Interviewer: The target is the asymmetrical bis(5'-nucleosyl)-tetraphosphatase from Clostridium, and the binder is a 65-residue minibinder.

Target sequence: MKVERSCGGILFRRNNKKIEFLLVKSIGRRGYWGFPKGHMESGETERDTALREIKQETGLSNIKLYENLKITDSYSIKKDNIKEVTFFIGEALSYNVKIQEEEIADYMWGTIESCLDVLTFESIKNMLDYSNNLIRKEIITY

Starting design: MKKYTFKAAIPFPKGSIPIEIALKNEEEVKRAKEEFEELVETVRRRQGSSEGFTHSIEVIEEDVN

The predicted pose of the binder on its target:
């Protein structure tokens, strides 16, 4: 059994009373929209991994990350190979995205509705819905 | 001092997404429960059906030095 670990961020910004989320589209035959994320390196915490990968893939570094809440997705890549991805919710305090073109084909800032229109996987949609509700209720201030 | 761990799962028709929240006190635990239950209802409405729709909540209280 092999477990691959990645960490990333469900990033939002406040734009005039609107909450907008950052999605990135991966490079590949069937690039899918999702959250910025990447592989955990030896000696890193999940928080360190998330912030490093966000900066590498999107150029964003001014992030208020809500470290007390972890959302973990787990799925099989193939028999005996499982991928675990841990996401933190974070507020982006600067918004100029510079994608890492080796891994990221595109990005968007969008409202919950716009993001749900482009997302493919139900698990990602559900994570986004959860995050949106917490942000709207100002609950993630734990 | 005490620490609280709120563990729950975001439900969807073919499974769930585990979440874990580190909390400081019972007031935060009560709030987290209420907010999670409200979210479960929101997700249920978006999916249009409650068939096979389940969720779980577990709160772990630990004394730490």
């Amino acid at each position: 059994m092999k477990v691959e670990r990645s960490c990333g961020g469900i990033l939002f910004r406040r734009n005039n009373k609107k909450i907008e989320f950052l999605l990135v589209k991966s490079i590949g035959r069937r690039g899918y929209w999702g959250f910025p994320k990447g592989h955990m390196e030896s000696g890193e915490t999940e928080r360190d991994t998330a912030l490093r990968e966000i900066k590498q893939e999107t150029g964003l570094s001014n992030i208020k990350l809500y470290e007390n809440l972890k959302i973990t997705d787990s799925y099989s890549i193939k028999k005996d190979n499982i991928k675990e991805v841990t996401f933190f919710i974070g507020e982006a305090l600067s918004y100029n995205v510079k994608i890492q073109e080796e891994e990221i084909a595109d990005y968007m800032w969008g409202t919950i509705e716009s993001c749900l229109d482009v997302l493919t996987f139900e698990s990602i949609k559900n994570m986004l819905d959860y995050s949106n509700n917490l942000i709207r209720k100002e609950i993630i201030t734990y | 001092m005490k620490k609280y761990t709120f563990k729950a799962a975001i439900p969807f028709p073919k499974g769930s997404i585990p979440i874990e929240i580190a909390l400081k006190n019972e007031e935060e635990v009560k709030r987290a429960k209420e907010e999670f239950e409200e979210l479960v209802e929101t997700v249920r409405r978006r999916q249009g059906s409650s068939e096979g729709f389940t969720h779980s909540i577990e709160v772990i209280e630990e004394d730490v030095n």

How does the starting design sit on the target?

Designer: The prediction finds no settled position for it. Every structure and outcome here is a computer model's reading of the interface, and none is an experimental measurement. Each design is compared with the parent sequence, meaning the best one so far.

Interviewer: Take L23R, in the binder's second strand, where the leucine has no reliable contacts. Is the binder predicted to bind more or less avidly?

Designer: Less avidly, it seems. The binder still has no definite position, so contacts can't explain the drop.

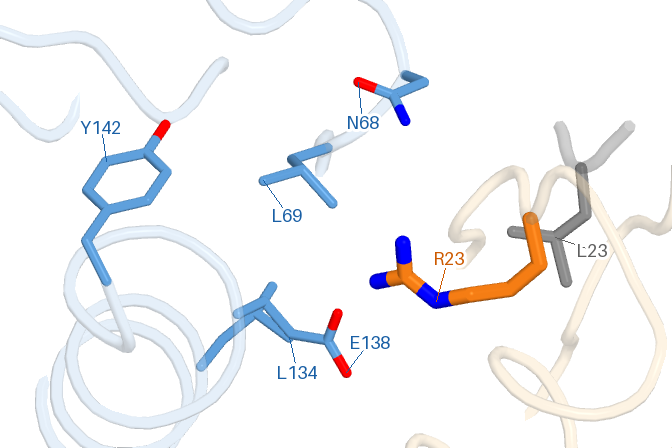
L23R near target N68, L69 and Y142, with the old side chain in gray, the new one in orange and target residues in blue. Here and below, any dashes link polar atoms that lie close in one sampled model; the text counts only contacts that most of the models share.

Interviewer: Say we engineer L39F into the binder's first helix, again with no known contacts to lose. Predicted gain, loss, or no real change?

Designer: A large gain, and this becomes the parent sequence. The binder now docks, with F39 against target D129 and Y130. The broad hydrophobic ring may help an unsettled interface find its place on that target helix.

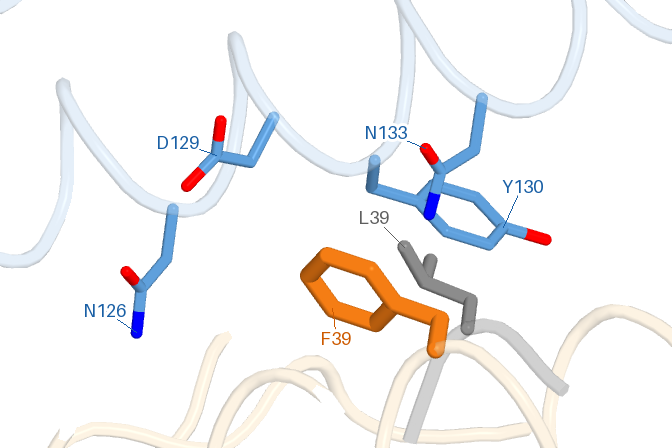
L39F with target N126, D129, Y130 and N133.

Interviewer: Binder I17, in the second strand, rests on target D73, S123 and M127. Choose one label for the predicted effect of I17F: beneficial, detrimental, or neutral.

Designer: Detrimental. The ring keeps target M127 but otherwise shifts to I71, N126 and Y130. Binder P18 and F39 pick up contacts, while binder I10 loses target Y130 and binder F12 loses target S123. The ring is probably too bulky here and displaces its neighbors.

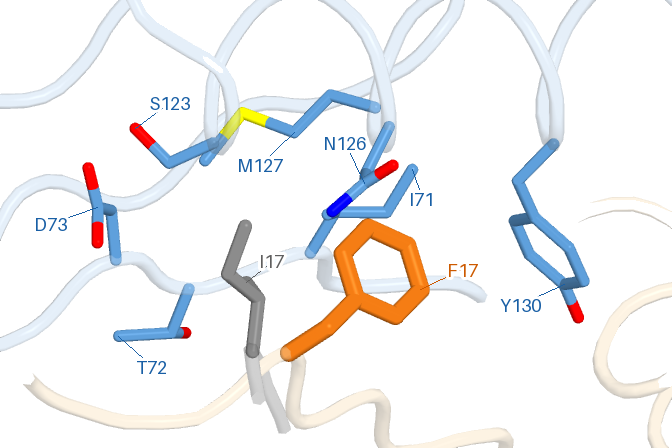
I17F among target I71, D73, S123, N126, M127 and Y130.

Interviewer: Binder E28, in the first helix, has no consistent partner. Does E28F make a better binder in the prediction?

Designer: No, a worse one. Yet F28 lies against target I139 and T141, binder R31 hydrogen-bonds to the backbone of target K137, and binder F39 reaches target N126. Those added contacts don't account for the loss.

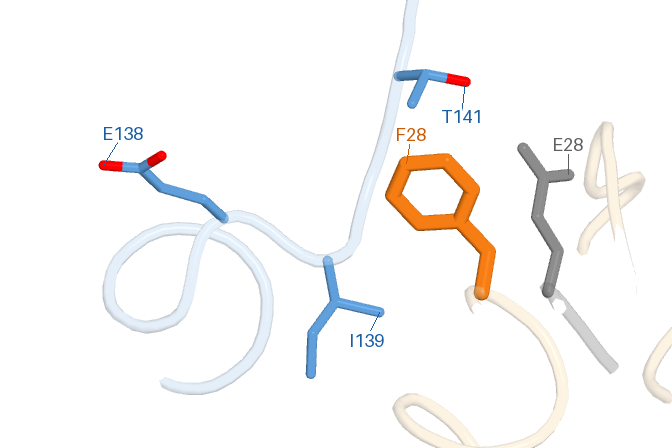
E28F beside target E138, I139 and T141.

Interviewer: Next come I19L and E35M together. Binder I19, in the second strand, sits on target I71 and Y130. Binder E35, in the first helix, touches target I139 and forms a salt bridge with K137. Is modelled binding more or less avid?

Designer: Far less avid, it seems, and the binder no longer docks reliably. Methionine can't pair with lysine's positive charge, and leucine branches differently from isoleucine. Either mutation could be responsible.

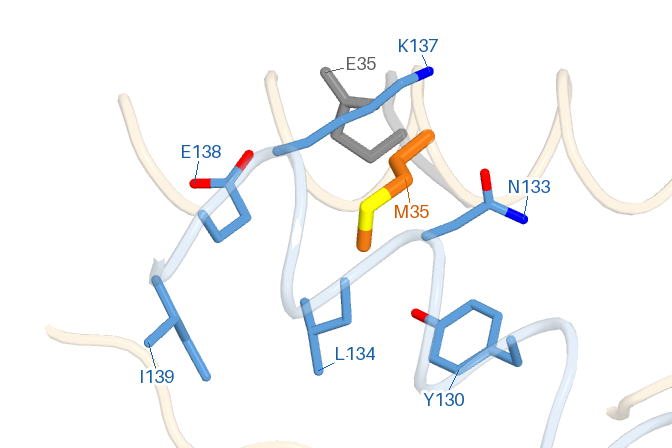
E35M with target N133, L134, K137 and I139.

Interviewer: Say we combine I17V with R31F. Binder I17 still touches target D73, S123 and M127, and binder R31, in the first helix, leans on target I139. Gain, loss, or no real change in predicted binding?

Designer: No real change, so the parent sequence stays. V17 keeps target D73 and M127, while F31 finds no lasting partner. Binder I10 gains target M127, and binder F12 and P13 gain target E122, which may compensate. Position 17 appears to accept a smaller side chain more readily than a ring.

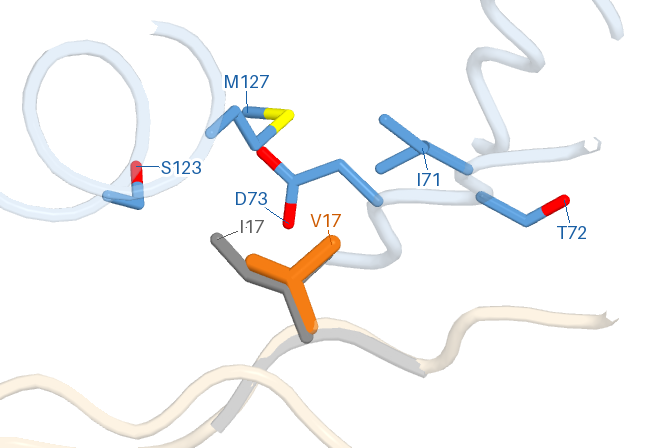
I17V with target D73, S123 and M127.

Interviewer: Binder F12, in a loop, touches target S123. Binder A22, in the second strand, packs against target N68 and hydrogen-bonds to it through the backbone. Which label does the prediction give F12A with A22E?

Designer: Beneficial, and both mutations join the parent sequence. A12 has no regular contact, and E22 keeps the backbone bonds but not the packing. Binder F39 gains target N126, and binder R46 forms a salt bridge with target E122. The helix may seat better, though neither mutation can be credited alone.

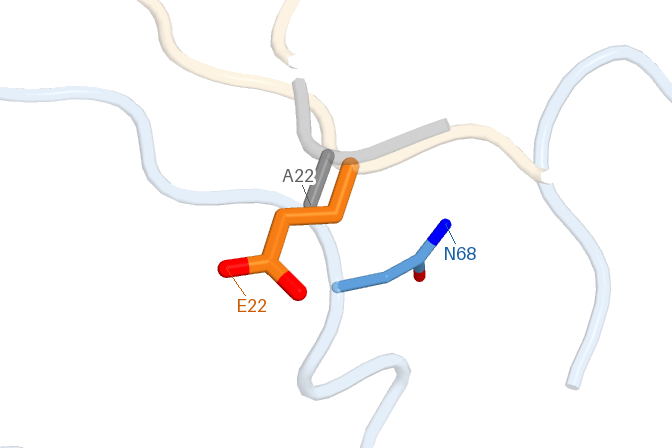
A22E next to target N68.

Interviewer: Binder E35 now packs against target N133, K137 and I139, with a hydrogen bond to N133 and the salt bridge to K137. Does E35S alone make a better binder in the model?

Designer: No, a much worse one. Serine only grazes those residues and target L134. Binder I10 and I17 gain some packing, but the backbone bonds from binder P18 to target T72 and binder E20 to target K70 disappear. Glutamate's reach and charge probably anchor the helix, and through it steady the strand.

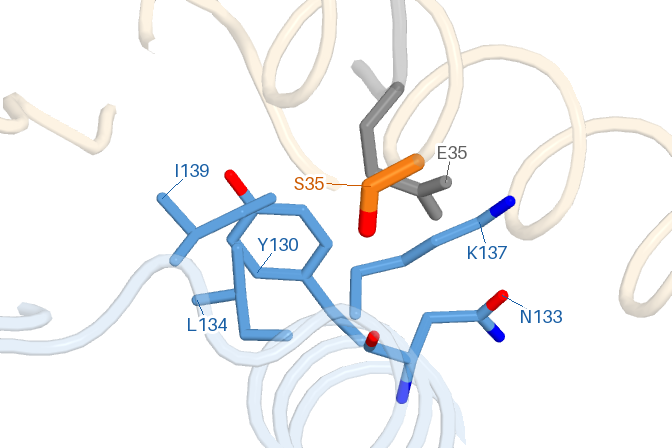
E35S facing target N133, L134, K137 and I139.

Interviewer: Now K24Y with E35Y. Binder K24, in a loop, just brushes target Y142, and binder E35 has the contacts we just described. More or less avid, as computed?

Designer: Much less avid, it seems, with no dependable docking. Tyrosine has the length but lacks the negative charge. That fits a need for the salt bridge, although K24Y may contribute too.

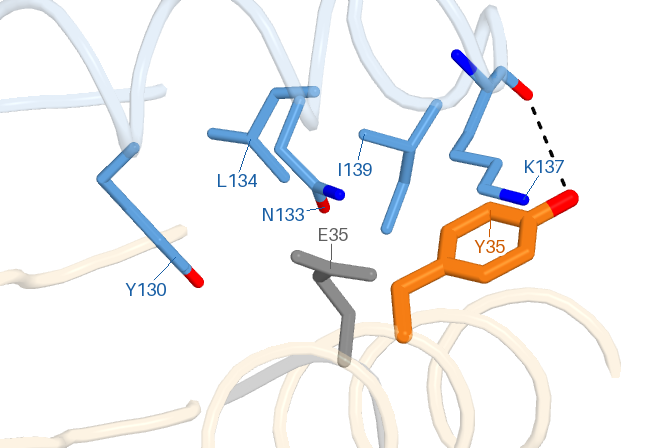
E35Y with target Y130, N133, K137 and I139.

Interviewer: Say we engineer in E35T and F39Y. Binder E35 holds target N133, K137 and I139, and binder F39 covers target N126, D129 and Y130. Gain, loss, or no real change in the prediction?

Designer: A large loss, and again the binder finds no stable position. Threonine is short and uncharged like serine, so it could be enough by itself. We can't tell what the added hydroxyl at position 39 does.

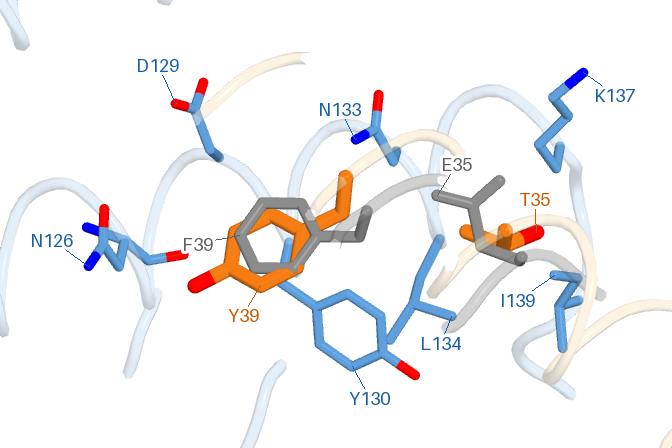
E35T and F39Y along target N126, D129, Y130, N133 and K137.

Interviewer: Binder S16, in the second strand, makes a backbone hydrogen bond with target S74. Binder V43, in the first helix, scarcely reaches target N126. Choose a predicted label for S16Q with V43L.

Designer: Neutral, so neither is kept. The longer L43 rests properly on target N126, but Q16 loses its bond, and binder R46 loses its salt bridge to target E122. The gain and losses may cancel.

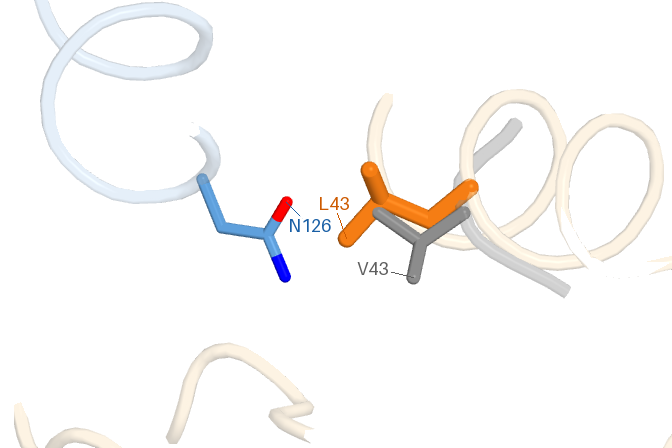
V43L beside target N126.

Interviewer: Binder P18, in the second strand, touches target T72 and S74 and makes a backbone hydrogen bond with T72. Is P18S predicted to make a better binder?

Designer: Yes, a much better one, and it becomes the parent sequence. S18 keeps the bond but gives up the packing. Binder K14 adds a backbone bond to target S76, and binder I21 and L23 reach target Y142. Binder I10 and F36 let go of target Y130, and binder E35 loses its hydrogen bond to target N133. Proline lacks a backbone NH and distorts strands, so serine probably lets this strand pair with the target's over a longer stretch.

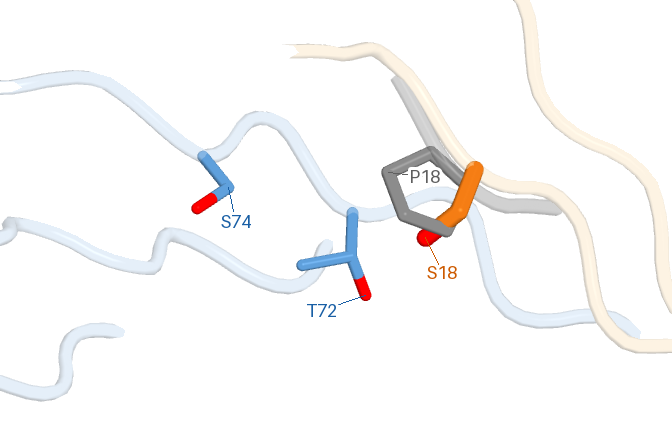
P18S opposite target T72 and S74.

Interviewer: Binder A9, in the first strand, makes no regular target contact. After A9V, is predicted binding more or less avid?

Designer: Apparently neither, and alanine stays. Valine doesn't engage the target either, which probably explains the indifference.

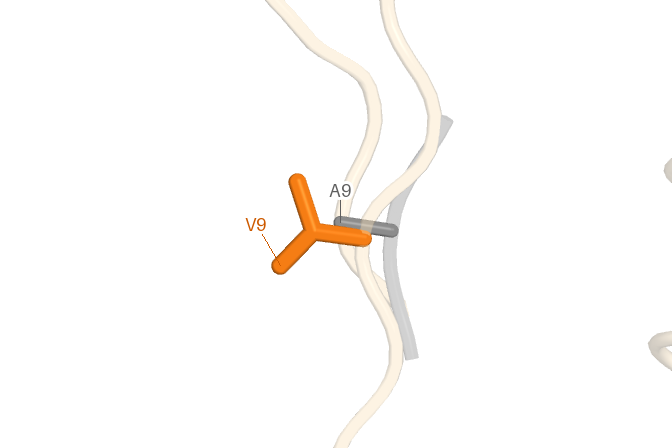
A9V, with no target residue near enough to draw.

Interviewer: Binder F39 now lies on target N126 and Y130. Say we make F39I. Predicted gain, loss, or no real change?

Designer: A large loss. Isoleucine keeps target Y130 but trades N126 for D129 and N133, and binder I21 and L23 both come off target Y142. Isoleucine branches right beside the backbone, which may fit this helical position poorly and tilt the binder.

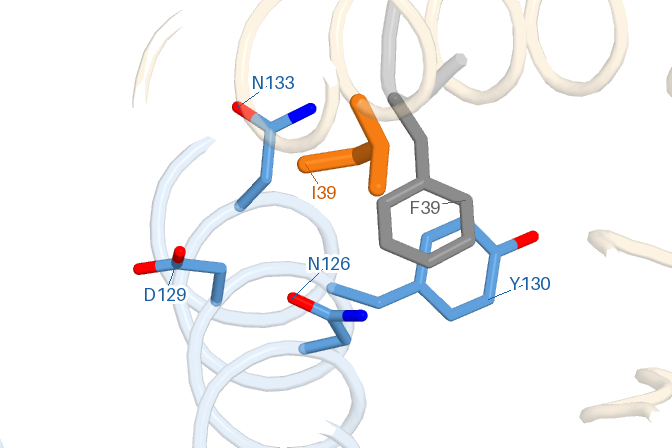
F39I with target N126, D129, Y130 and N133.

Interviewer: Binder I21, in the second strand, sits against target L69 and Y142. What label does the model give I21L?

Designer: Neutral, and it isn't kept. L21 touches target N68 and L69, and both it and binder L23 lose target Y142. Meanwhile binder I19 gains target L69 and binder F36 regains target Y130. The hydrophobic packing seems to rearrange at little cost.

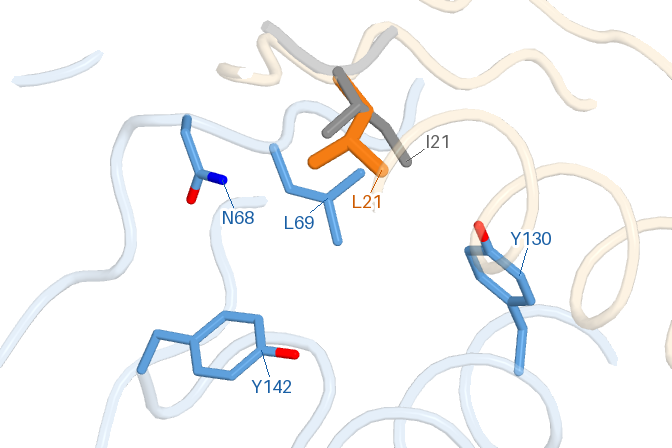
I21L among target N68, L69, Y130 and Y142.

Interviewer: Binder R45, in the first helix, has no steady partner on the target. Does R45K make a better binder, computationally?

Designer: No, it's no different, and arginine stays. Lysine keeps the charge and also has no partner, so little would be expected. Binder E35 loses its packing against target K137, with no apparent penalty.

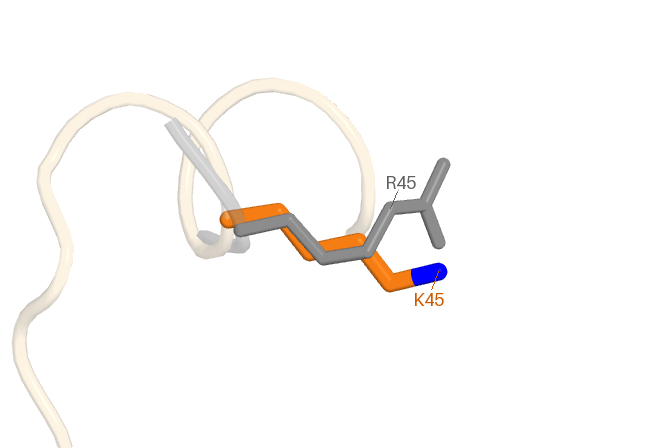
R45K, with no target residue in drawing range.

Interviewer: Consider K14G with R44K. Binder K14, in a loop, has that backbone bond to target S76, and binder R44, in the first helix, has no consistent contact. More or less avid in the prediction?

Designer: Apparently neither, so the parent sequence is unchanged. Glycine makes the same backbone bond, which suggests the lysine side chain is dispensable, and K44 remains unengaged.

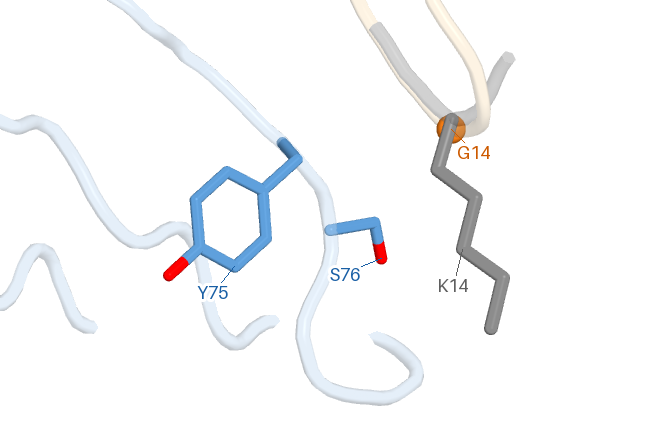
K14G beside target Y75 and S76.

Interviewer: Say we make F39L, restoring the original residue where the binder's ring touches target N126 and Y130. Gain, loss, or no real change in modelled binding?

Designer: No real change, and phenylalanine stays. Leucine touches the same residues, though binder K14 loses its bond to target S76. The ring mattered greatly in the starting design but seems optional now, perhaps because the improved strand holds the binder in place. Leucine branches farther out than isoleucine, which may be why it fits.

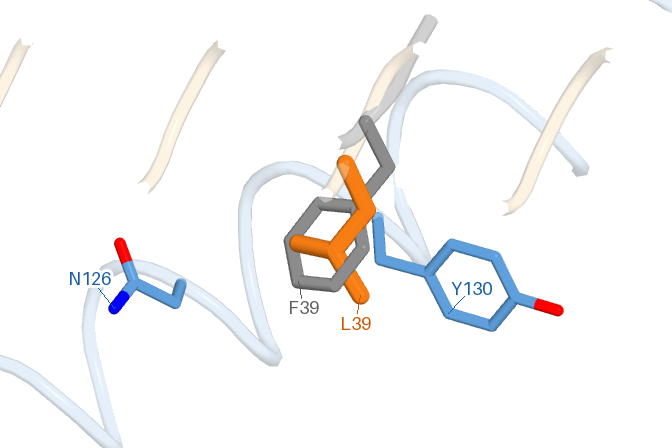
F39L against target N126 and Y130.

Interviewer: Which design is best overall?

Designer: The one carrying L39F, F12A, A22E and P18S. It is predicted to bind far better than the start, with a confidently modelled interface.

Final design: MKKYTFKAAIPAPKGSISIEIELKNEEEVKRAKEEFEEFVETVRRRQGSSEGFTHSIEVIEEDVN

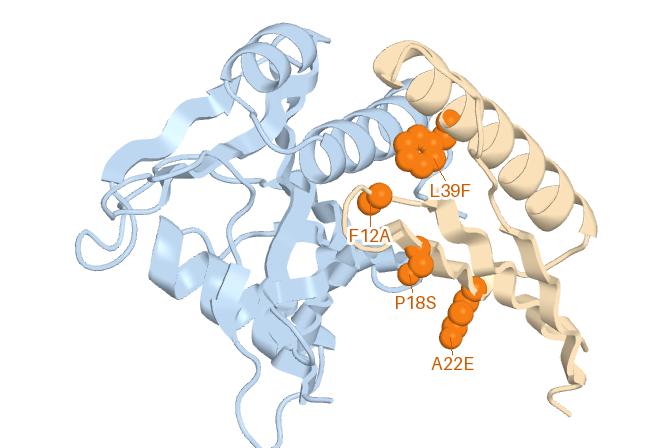
The whole final complex, with the target pale blue, the binder pale orange and side chains that differ from the start as orange spheres.

Interviewer: So what does this target want from a binder?

Designer: The predictions favor a strand and a helix working together. Binder positions 14, 16, 18, 20 and 22 make backbone hydrogen bonds to target S76, S74, T72, K70 and N68, and serine does much better than proline at 18. Between them sit aliphatic side chains: binder I17 on target S123 and M127, binder I19 on target I71 and Y130, and binder I21 on target L69 and Y142.

On the helix, they favor glutamate at binder position 35, paired with target K137, since every design replacing it fares far worse. Position 39 wants phenylalanine against target N126 and Y130, with leucine acceptable once the rest is settled. Binder E38 and R46 add salt bridges to target K137 and D129, though neither position is varied. The predictions argue against isoleucine at binder position 39, phenylalanine at 17 or 28, and, in the undocked starting design, arginine at 23. Conservative mutations away from the interface offer no predicted gain.